# Fitting an antibody to the face of a cupin

An arginine on one of the target's strands is the landmark of this site: the starting antibody meets it with glutamates from neighbouring loops and lays a phenylalanine against it. The target is a cupin domain-containing protein from Comamonadaceae, and the binder is an antibody Fv. Every structure and outcome here is computed, and none is measured.

Target sequence: METLPTFDEFRTQALARGADEVLERVWAPGTVLELHTHPFDADALVVQGEMWLGEDGRERRLLAGDTFQLPAGKPHTERYGAEGATYWVARRNV

Starting binder: VH: QVQLVESGGGVVQPGRSLRLSCAASGFRFRMYEMHWVRQAPGKGLEWVAVMLESSSIKDYVDSVKGRFTISRDNSKNTLYLQMNRLRAEDTAVYYCARQDFTVTGYSEKHSSGGLDVWGQGTTVTVSS VL: DIQMTQSPSSLSASVGDRVTITCRASQGVKKLLGWYQQKPGKAPKRLIYAASNLASGVPSRFSGSGSGTEFTLTISSVQPEDFVTYYCLQYYSLKNTFGGGTKVEIK

Computed backbone of the complex, before any changes:
């Protein structure tokens, strides 16, 4: 079973790959983000909790250790489990 | 310098509309979640609305739902609040605020910082 | 929605006193709780973020503690400029919520 990096390790690696910003996002239980886009590339690592990412008409469940990538402009949805979730995200301007 | 400047306040009659603007400078506006907060005369702070980095994810305090619309124009670095069907109880100073997502230092706490940058406010008065 | 109950609504203190202000959340907010100071006629100023982290430029006499549902702002030795109003803010949910405020008055 793979050990999660520290935030500092994640940040260092993301900046080395060209990220402009690296953040922690904490999402409250039951949060639902309806279909939307954002104007930056996002590359994320879930570090705690449970979420579902919807893209291309399908949902996938994400837990600690799982990653997701969303290019700028990609339509997607997010919903968060009963305990919420936390992810670290590297964002890049395009 | 990081700065937020609100405008568009004024005196209007109940039932009318007003649009507030918040001009941002000194940071990458498009990458930040933005908020409106108001304060009625002699009262405490009341959170009003949020607009995420997305143009479509928004939320509002219940008392303004259906009447107010938050929006943003990233090409102009500007946040908006369209206020329709204004009521006397909407009389307040309206502040624009930025959600702090900047993480610093290798061993420092990495949680978001709440509302870190505020404008000076614009006053809306709704009276007959 | 998450309700924030801030107490007391006002208090009186002398210069040099230790002042304690409390916020209680109706649901757990982890550490996503900030403290703000507001002088009359001015925008709020962030003092504390993430429950316990001192914002840049804020004097070390201010400190915050707590997690989950119970949070405290402490001013270890209140100064003349500290006799103003303080607010807590939960920013765990998209719908942020302020506490009702605490006015600190000179005795």
């Amino acid at each position: 079973m793979e050990t999660l990096p520290t935030f500092d390790e994640f940040r260092t690696q993301a900046l080395a790959r060209g990220a402009d910003e690296v953040l922690e996002r904490v999402w409250a239980p039951g949060t639902v983000l309806e279909l939307h886009t954002h104007p930056f590339d996002a590359d994320a690592l879930v570090v705690q909790g449970e979420m579902w990412l919807g893209e291309d008409g399908r949902e996938r469940r994400l837990l600690a250790g799982d990653t997701f990538q969303l290019p700028a402009g990609k339509p997607h949805t997010e919903r968060y489990g009963a305990e919420g979730a936390t992810y670290w995200v590297a964002r890049r301007n395009v | 310098q990081v700065q937020l400047v609100e405008s568009g306040g004024g005196v209007v009659q109940p039932g009318r509309s007003l649009r507030l603007s918040c001009a941002a400078s000194g940071f990458r506006f498009r990458m930040y979640e933005m908020h409106w907060v108001r304060q009625a005369p002699g009262k405490g702070l009341e959170w009003v609305a949020v607009m995420l980095e997305s143009s479509s994810i928004k939320d509002y305090v219940d008392s303004v739902k259906g009447r107010f619309t938050i929006s943003r124009d990233n090409s102009k670095n500007t946040l908006y609040l369209q206020m329709n069907r204004l009521r006397a109880e909407d009389t307040a100073v309206y502040y624009c605020a930025r959600q702090d997502f900047t993480v610093t230092g290798y061993s420092e706490k990495h949680s978001s910082g709440g509302l870190d940058v505020w404008g000076q406010g614009t006053t809306v008065t709704v009276s007959s | 929605d998450i309700q924030m109950t801030q107490s007391p609504s006002s208090l009186s203190a002398s210069v040099g006193d230790r002042v304690t202000i409390t916020c209680r959340a109706s649901q757990g907010v982890k550490k996503l709780l900030g403290w703000y100071q507001q002088k009359p006629g001015k925008a709020p100023k962030r003092l504390i973020y993430a429950a316990s982290n001192l914002a840049s430029g804020v004097p070390s006499r201010f400190s915050g503690s707590g997690s989950g549902t119970e949070f405290t702002l402490t001013i270890s030795s209140v100064q003349p400029e500290d006799f103003v109003t303080y607010y807590c803010l939960q920013y765990y949910s998209l719908k942020n919520t302020f506490g009702g405020g605490t006015k600190v008055e000179i005795k």

Binder residues are marked HC (heavy chain) or LC (light chain) and numbered sequentially along each chain, not by an antibody scheme. Unmarked residues, such as that arginine, R25, are the target's. Each mutant is made from, and compared with, the best design so far, called the incumbent.

## 1. HC S55N

Q: Is the binder predicted to be improved by HC S55N, in CDR-H2?

A: It appears so. The serine only grazes T37, in a target loop. Asparagine rests against T37 and hydrogen-bonds to its backbone, and the two main chains bond as well. A slightly longer polar side chain seems to suit this exposed backbone. The mutant becomes the incumbent.

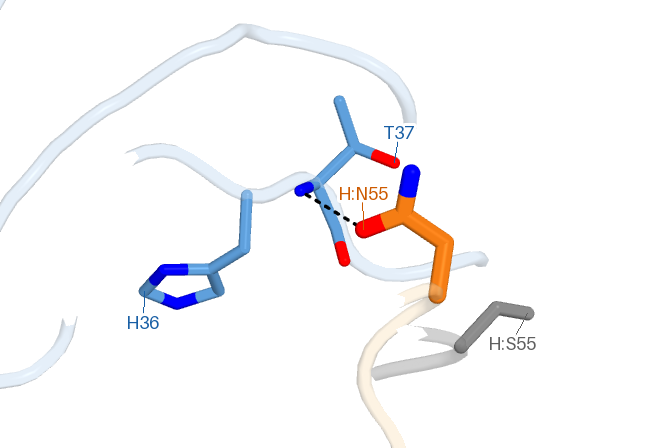
HC S55N beside H36 and T37, with the old side chain gray, the new one orange and target residues blue. Dashes in these pictures mark polar contacts in a single prediction; some don't hold up in repeat predictions, and the text doesn't count them.

## 2. HC N55Y

Q: Does HC N55Y favour predicted binding or disfavour it?

A: It strongly disfavours it. Tyrosine keeps no lasting contact with the target, and even the main-chain bond to T37 goes. The ring is probably too bulky to let the loops lie close. HC N55 stays.

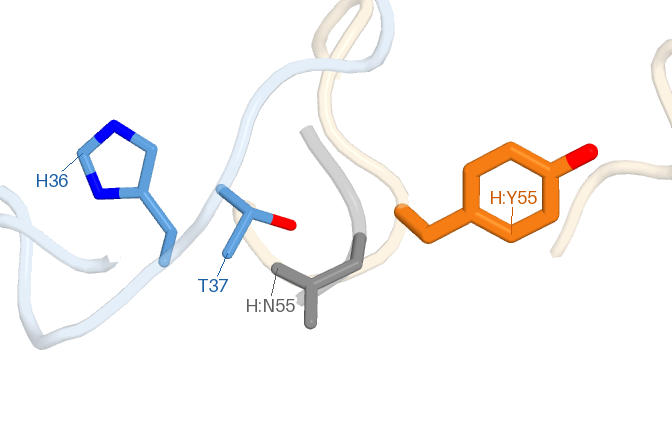
HC N55Y near H36 and T37.

## 3. HC S54H and LC L94W

Q: Is the modelled binder worse than the incumbent after HC S54H in CDR-H2 and LC L94W in CDR-L3?

A: Yes, far worse. Beforehand, HC S54 lies against H36, and LC L94 skims W27, T31 and L33. The mutant cannot be placed on the target with confidence, so there are no new contacts to read. Crowding is plausible, but neither swap can be blamed individually. Both are dropped.

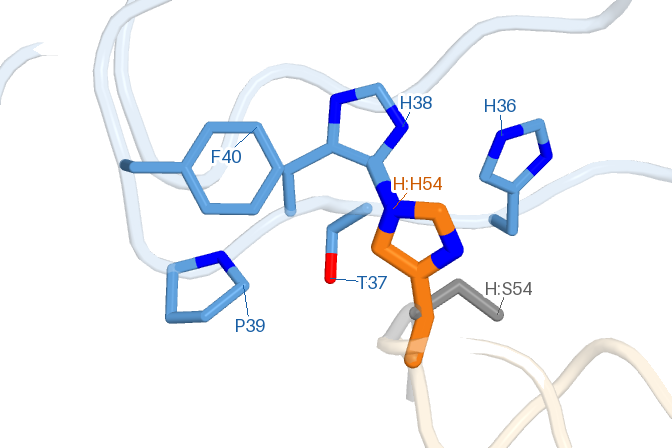
HC S54H with H36, T37, H38, P39 and F40.

## 4. LC Y92T

Q: Does LC Y92T, in CDR-L3, make this a weaker binder in the prediction?

A: Yes, much weaker. Tyrosine covers V26, A28 and P29, where a target strand runs into a loop. Threonine merely brushes V26, W27 and A28, and a new contact between LC L94 and L33 does not compensate. This nonpolar patch seems to need the ring's breadth, and the tyrosine is kept.

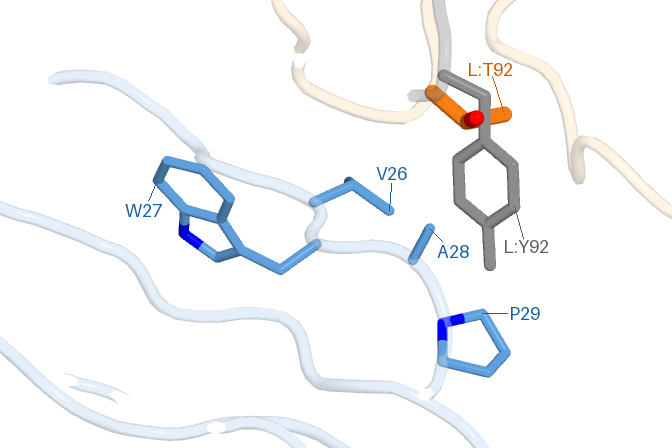
LC Y92T beside V26, W27, A28 and P29.

## 5. LC K30H

Q: Is the binder expected to be improved by LC K30H, in CDR-L1?

A: It appears not; predicted binding worsens sharply. Lysine lightly touches V26, Q48 and T86, while histidine holds no contact. Lysine's reach or charge may matter, but such faint contacts do not explain so large a loss. The incumbent stands.

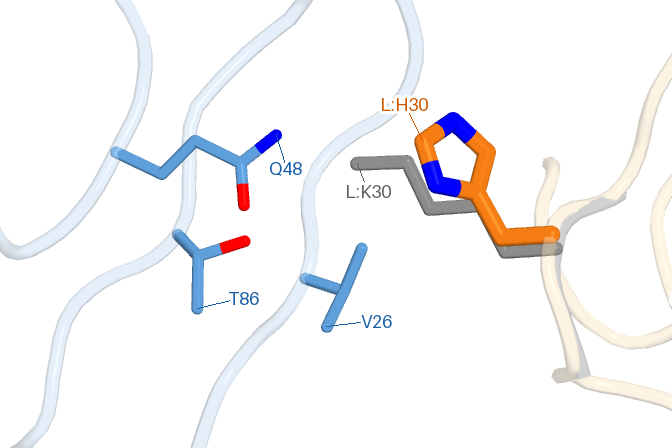
LC K30H with V26, Q48 and T86.

## 6. HC N55E

Q: Does HC N55E favour or disfavour binding in the model?

A: It disfavours it. Glutamate loses asparagine's hold on T37, although HC S54 picks up a bond to that backbone. Also lost are the HC R28 salt bridge to D20 and the HC S56 hydrogen bond to the L35 backbone. A carboxylate cannot donate hydrogen bonds as an amide does, which may be the trouble. The swap is discarded.

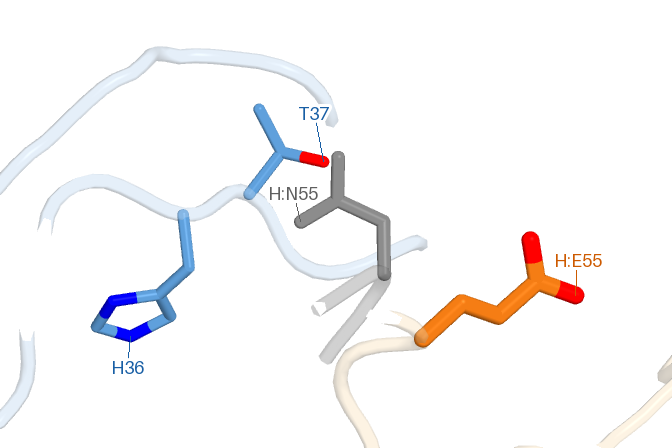
HC N55E near H36 and T37.

## 7. HC R28Q and HC E33S

Q: Is the binder predicted to be worse than the incumbent after HC R28Q and HC E33S, both in CDR-H1?

A: No, it is expected to bind about the same. HC R28 trades its salt bridge with D20 for a glutamine hydrogen bond to N93. HC E33 gives up its salt bridge with R25, and serine supplies nothing in its place. These charge pairs may contribute little, or the swaps may offset each other. The incumbent is unchanged.

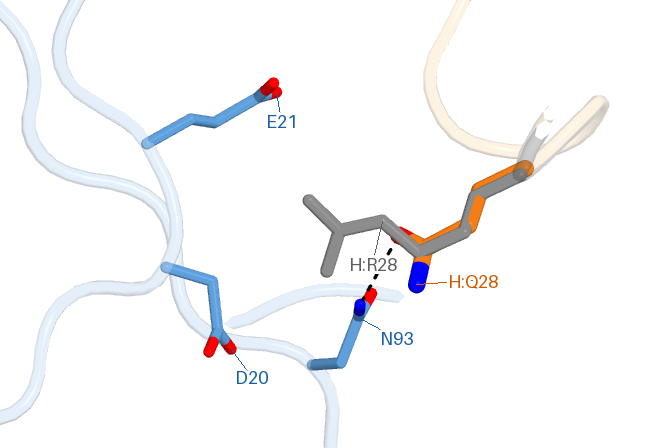
HC R28Q with D20, E21 and N93.

## 8. LC Y92V

Q: Does LC Y92V make the modelled binder weaker?

A: Yes, by a wide margin. Valine keeps tyrosine's contact with A28 but misses V26 and P29, and HC M31 comes away from N93. Since polar threonine and nonpolar valine both fare badly, the likely problem is their small, branched shape. LC Y92 remains.

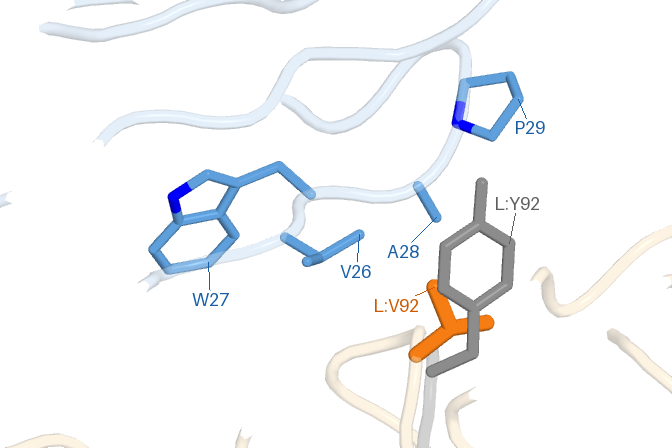
LC Y92V beside V26, W27, A28 and P29.

## 9. LC L32I

Q: Is predicted binding improved by LC L32I, in CDR-L1?

A: It appears not; essentially nothing changes. Leucine leans on V26, whereas its isomer makes no stable contact. That touch seems dispensable, perhaps because LC Y92 also covers V26. The swap is not adopted.

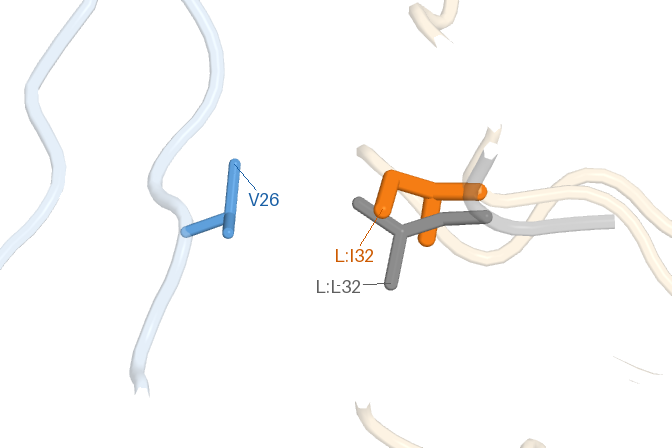
LC L32I near V26.

## 10. HC S56D

Q: Does HC S56D, in CDR-H2, favour computed binding or disfavour it?

A: It disfavours it. Serine hydrogen-bonds to the L35 backbone, while aspartate sits against H36 instead. HC N55 loses its bonds to the T37 backbone, and HC S54 gains one. The added charge may unsettle the pairing of the loops, so the incumbent holds.

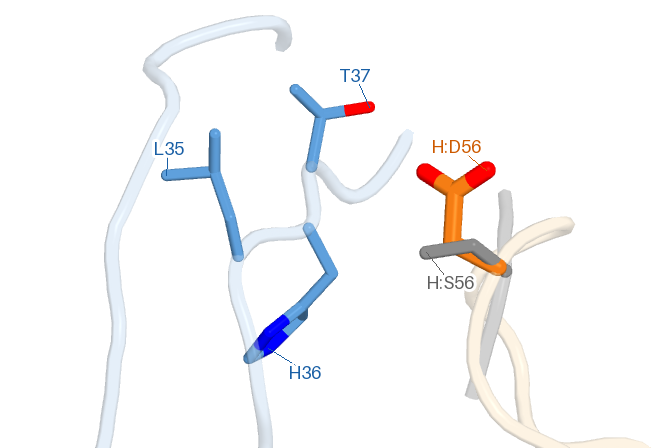
HC S56D with L35, H36 and T37.

## 11. HC S54R and HC S56V

Q: Is the binder expected to be worse than the incumbent after HC S54R and HC S56V?

A: No, it is predicted to bind better. HC S54 only rests on H36. Arginine lies along H36 and H38, hydrogen-bonds to H36 and Y87, and forms a salt bridge with E78. These gains apparently outweigh its closeness to the like-charged R25 and the loss of the HC R28 bridge to D20.

HC V56 exchanges serine's bond to the L35 backbone for contact with H36. This mutant alone cannot divide the credit between the swaps, and both enter the incumbent.

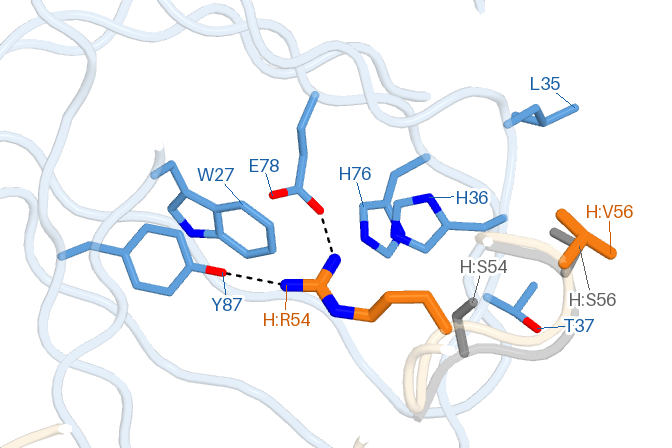
HC S54R and HC S56V among W27, L35, H36, T37, H76, E78 and Y87.

## 12. HC Q99H

Q: Does HC Q99H, in CDR-H3, weaken predicted binding?

A: No, it strengthens it. Neither glutamine nor histidine stays in touch with the target, so contacts do not account for the gain. An effect on the loop's own shape is one possibility. The swap is carried forward.

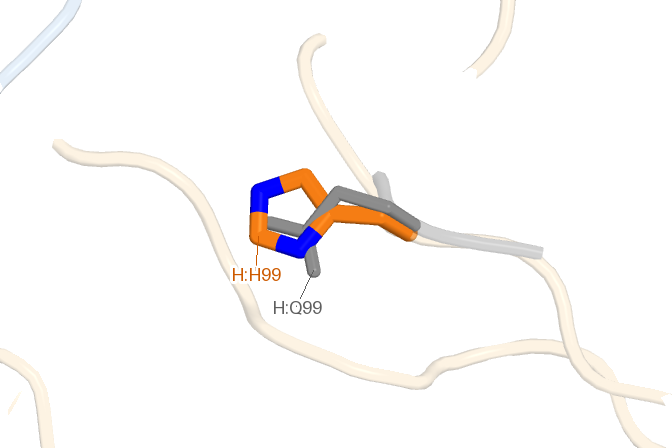
HC Q99H, with no target residue close enough to be drawn.

## 13. HC R54D and HC I57V

Q: Is the modelled binder improved by HC R54D and HC I57V, both in CDR-H2?

A: It appears not; it becomes far worse. Aspartate touches H36 and T37 but loses arginine's polar links to H36, Y87 and E78, and its charge is a poor match for E78. HC I57 spans L33, E34 and H36, of which valine retains only H36. HC L52 also leaves W27, and HC N55 lets go of the T37 backbone. Either swap could contribute, and neither is kept.

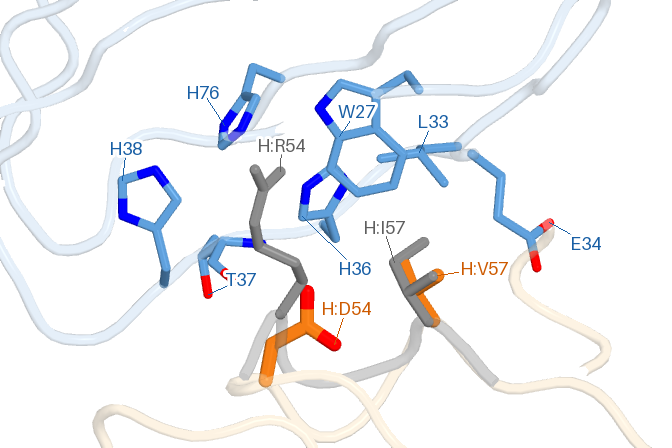
HC R54D and HC I57V with W27, L33, E34, H36, T37, H38 and H76.

## 14. HC R54S

Q: Does HC R54S favour or disfavour the predicted interaction?

A: It heavily disfavours it. Serine touches H36 and bonds to the T37 backbone but falls short of E78 and Y87. HC N55 loses its hydrogen bonds to T37, while HC V56 gains contact with E34. With that valine still present, this reversal isolates the arginine and shows that the incumbent depends on it. HC R54 stays.

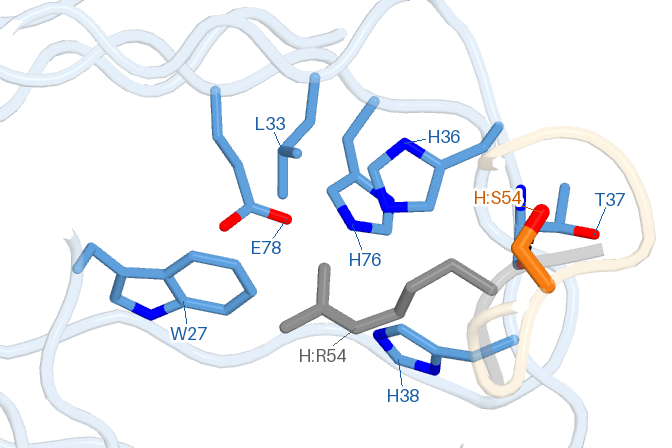
HC R54S with W27, L33, H36, T37, H38, H76 and E78.

## 15. HC R54M and HC I57V

Q: Is the computed binder worse than the incumbent after HC R54M and HC I57V?

A: Yes, much worse. Methionine settles against W27, L33 and H36 but replaces none of arginine's polar bonds. Valine again gives up L33 and E34. Nonpolar length seems no substitute for arginine's charged tip, although the valine may share the blame. Both swaps are dropped.

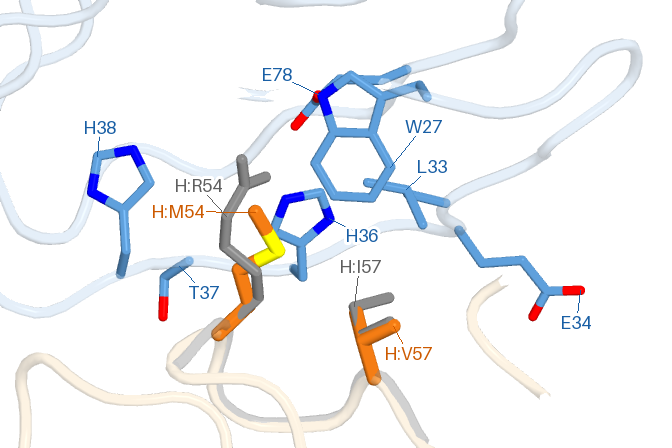
HC R54M and HC I57V with W27, L33, E34, H36, T37, H38 and E78.

## 16. HC F101H and HC K109T

Q: Do HC F101H and HC K109T, both in CDR-H3, make for a weaker predicted binder?

A: No, a stronger one. Phenylalanine lies on L23 and R25. Histidine keeps the L23 contact and hydrogen-bonds to E21 and R91, so a polar ring plausibly suits these charged strands. At HC 109, neither lysine nor threonine has a persistent target contact. The contacts point to the histidine, but no mutant separates the swaps. Both are kept.

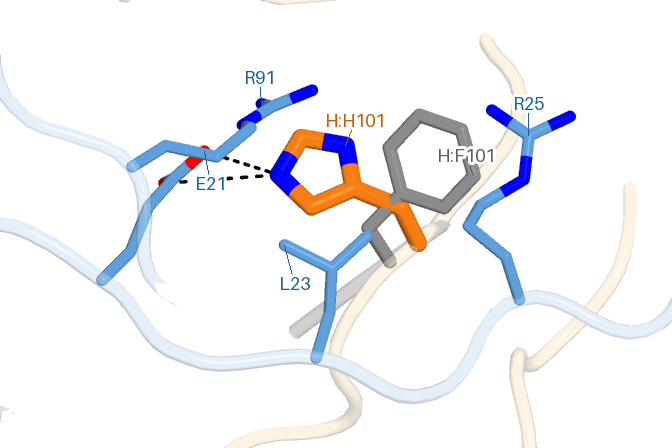
HC F101H with E21, L23, R25 and R91.

## What the target asks of a binder

The best design overall carries HC S54R, HC S55N, HC S56V, HC Q99H, HC F101H and HC K109T. It is predicted to bind far better than the start, with a confidently modelled interface.

Final binder: VH: QVQLVESGGGVVQPGRSLRLSCAASGFRFRMYEMHWVRQAPGKGLEWVAVMLERNVIKDYVDSVKGRFTISRDNSKNTLYLQMNRLRAEDTAVYYCARHDHTVTGYSETHSSGGLDVWGQGTTVTVSS VL: DIQMTQSPSSLSASVGDRVTITCRASQGVKKLLGWYQQKPGKAPKRLIYAASNLASGVPSRFSGSGSGTEFTLTISSVQPEDFVTYYCLQYYSLKNTFGGGTKVEIK

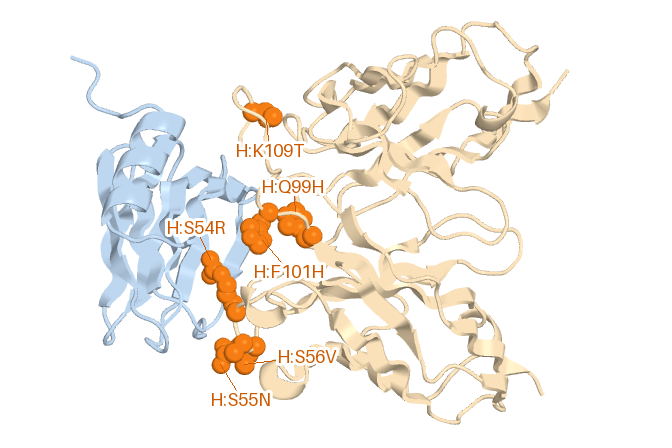
The whole final complex, with the target pale blue, the binder pale orange and side chains that differ from the start as orange spheres.

The predictions favour an interface centred on CDR-H2: arginine at HC 54 to reach H36, Y87 and E78, and a compact, neutral amide at HC 55 to bond with T37. They also favour the broad ring of LC Y92 over V26, A28 and P29, and, for less clear reasons, LC K30 and HC H99. HC V56 and HC I57 against H36, and HC H101 between E21 and R91, fit well but are never tested alone. HC M31 and HC E53 contact F40 and R91 at both start and finish, though neither is varied.

The models argue against replacing HC R54, putting acids at HC 55 or HC 56, adding a bulky ring at HC 55, or shrinking LC Y92. They are more tolerant of isoleucine at LC 32 and of the paired swaps at HC 28 and HC 33.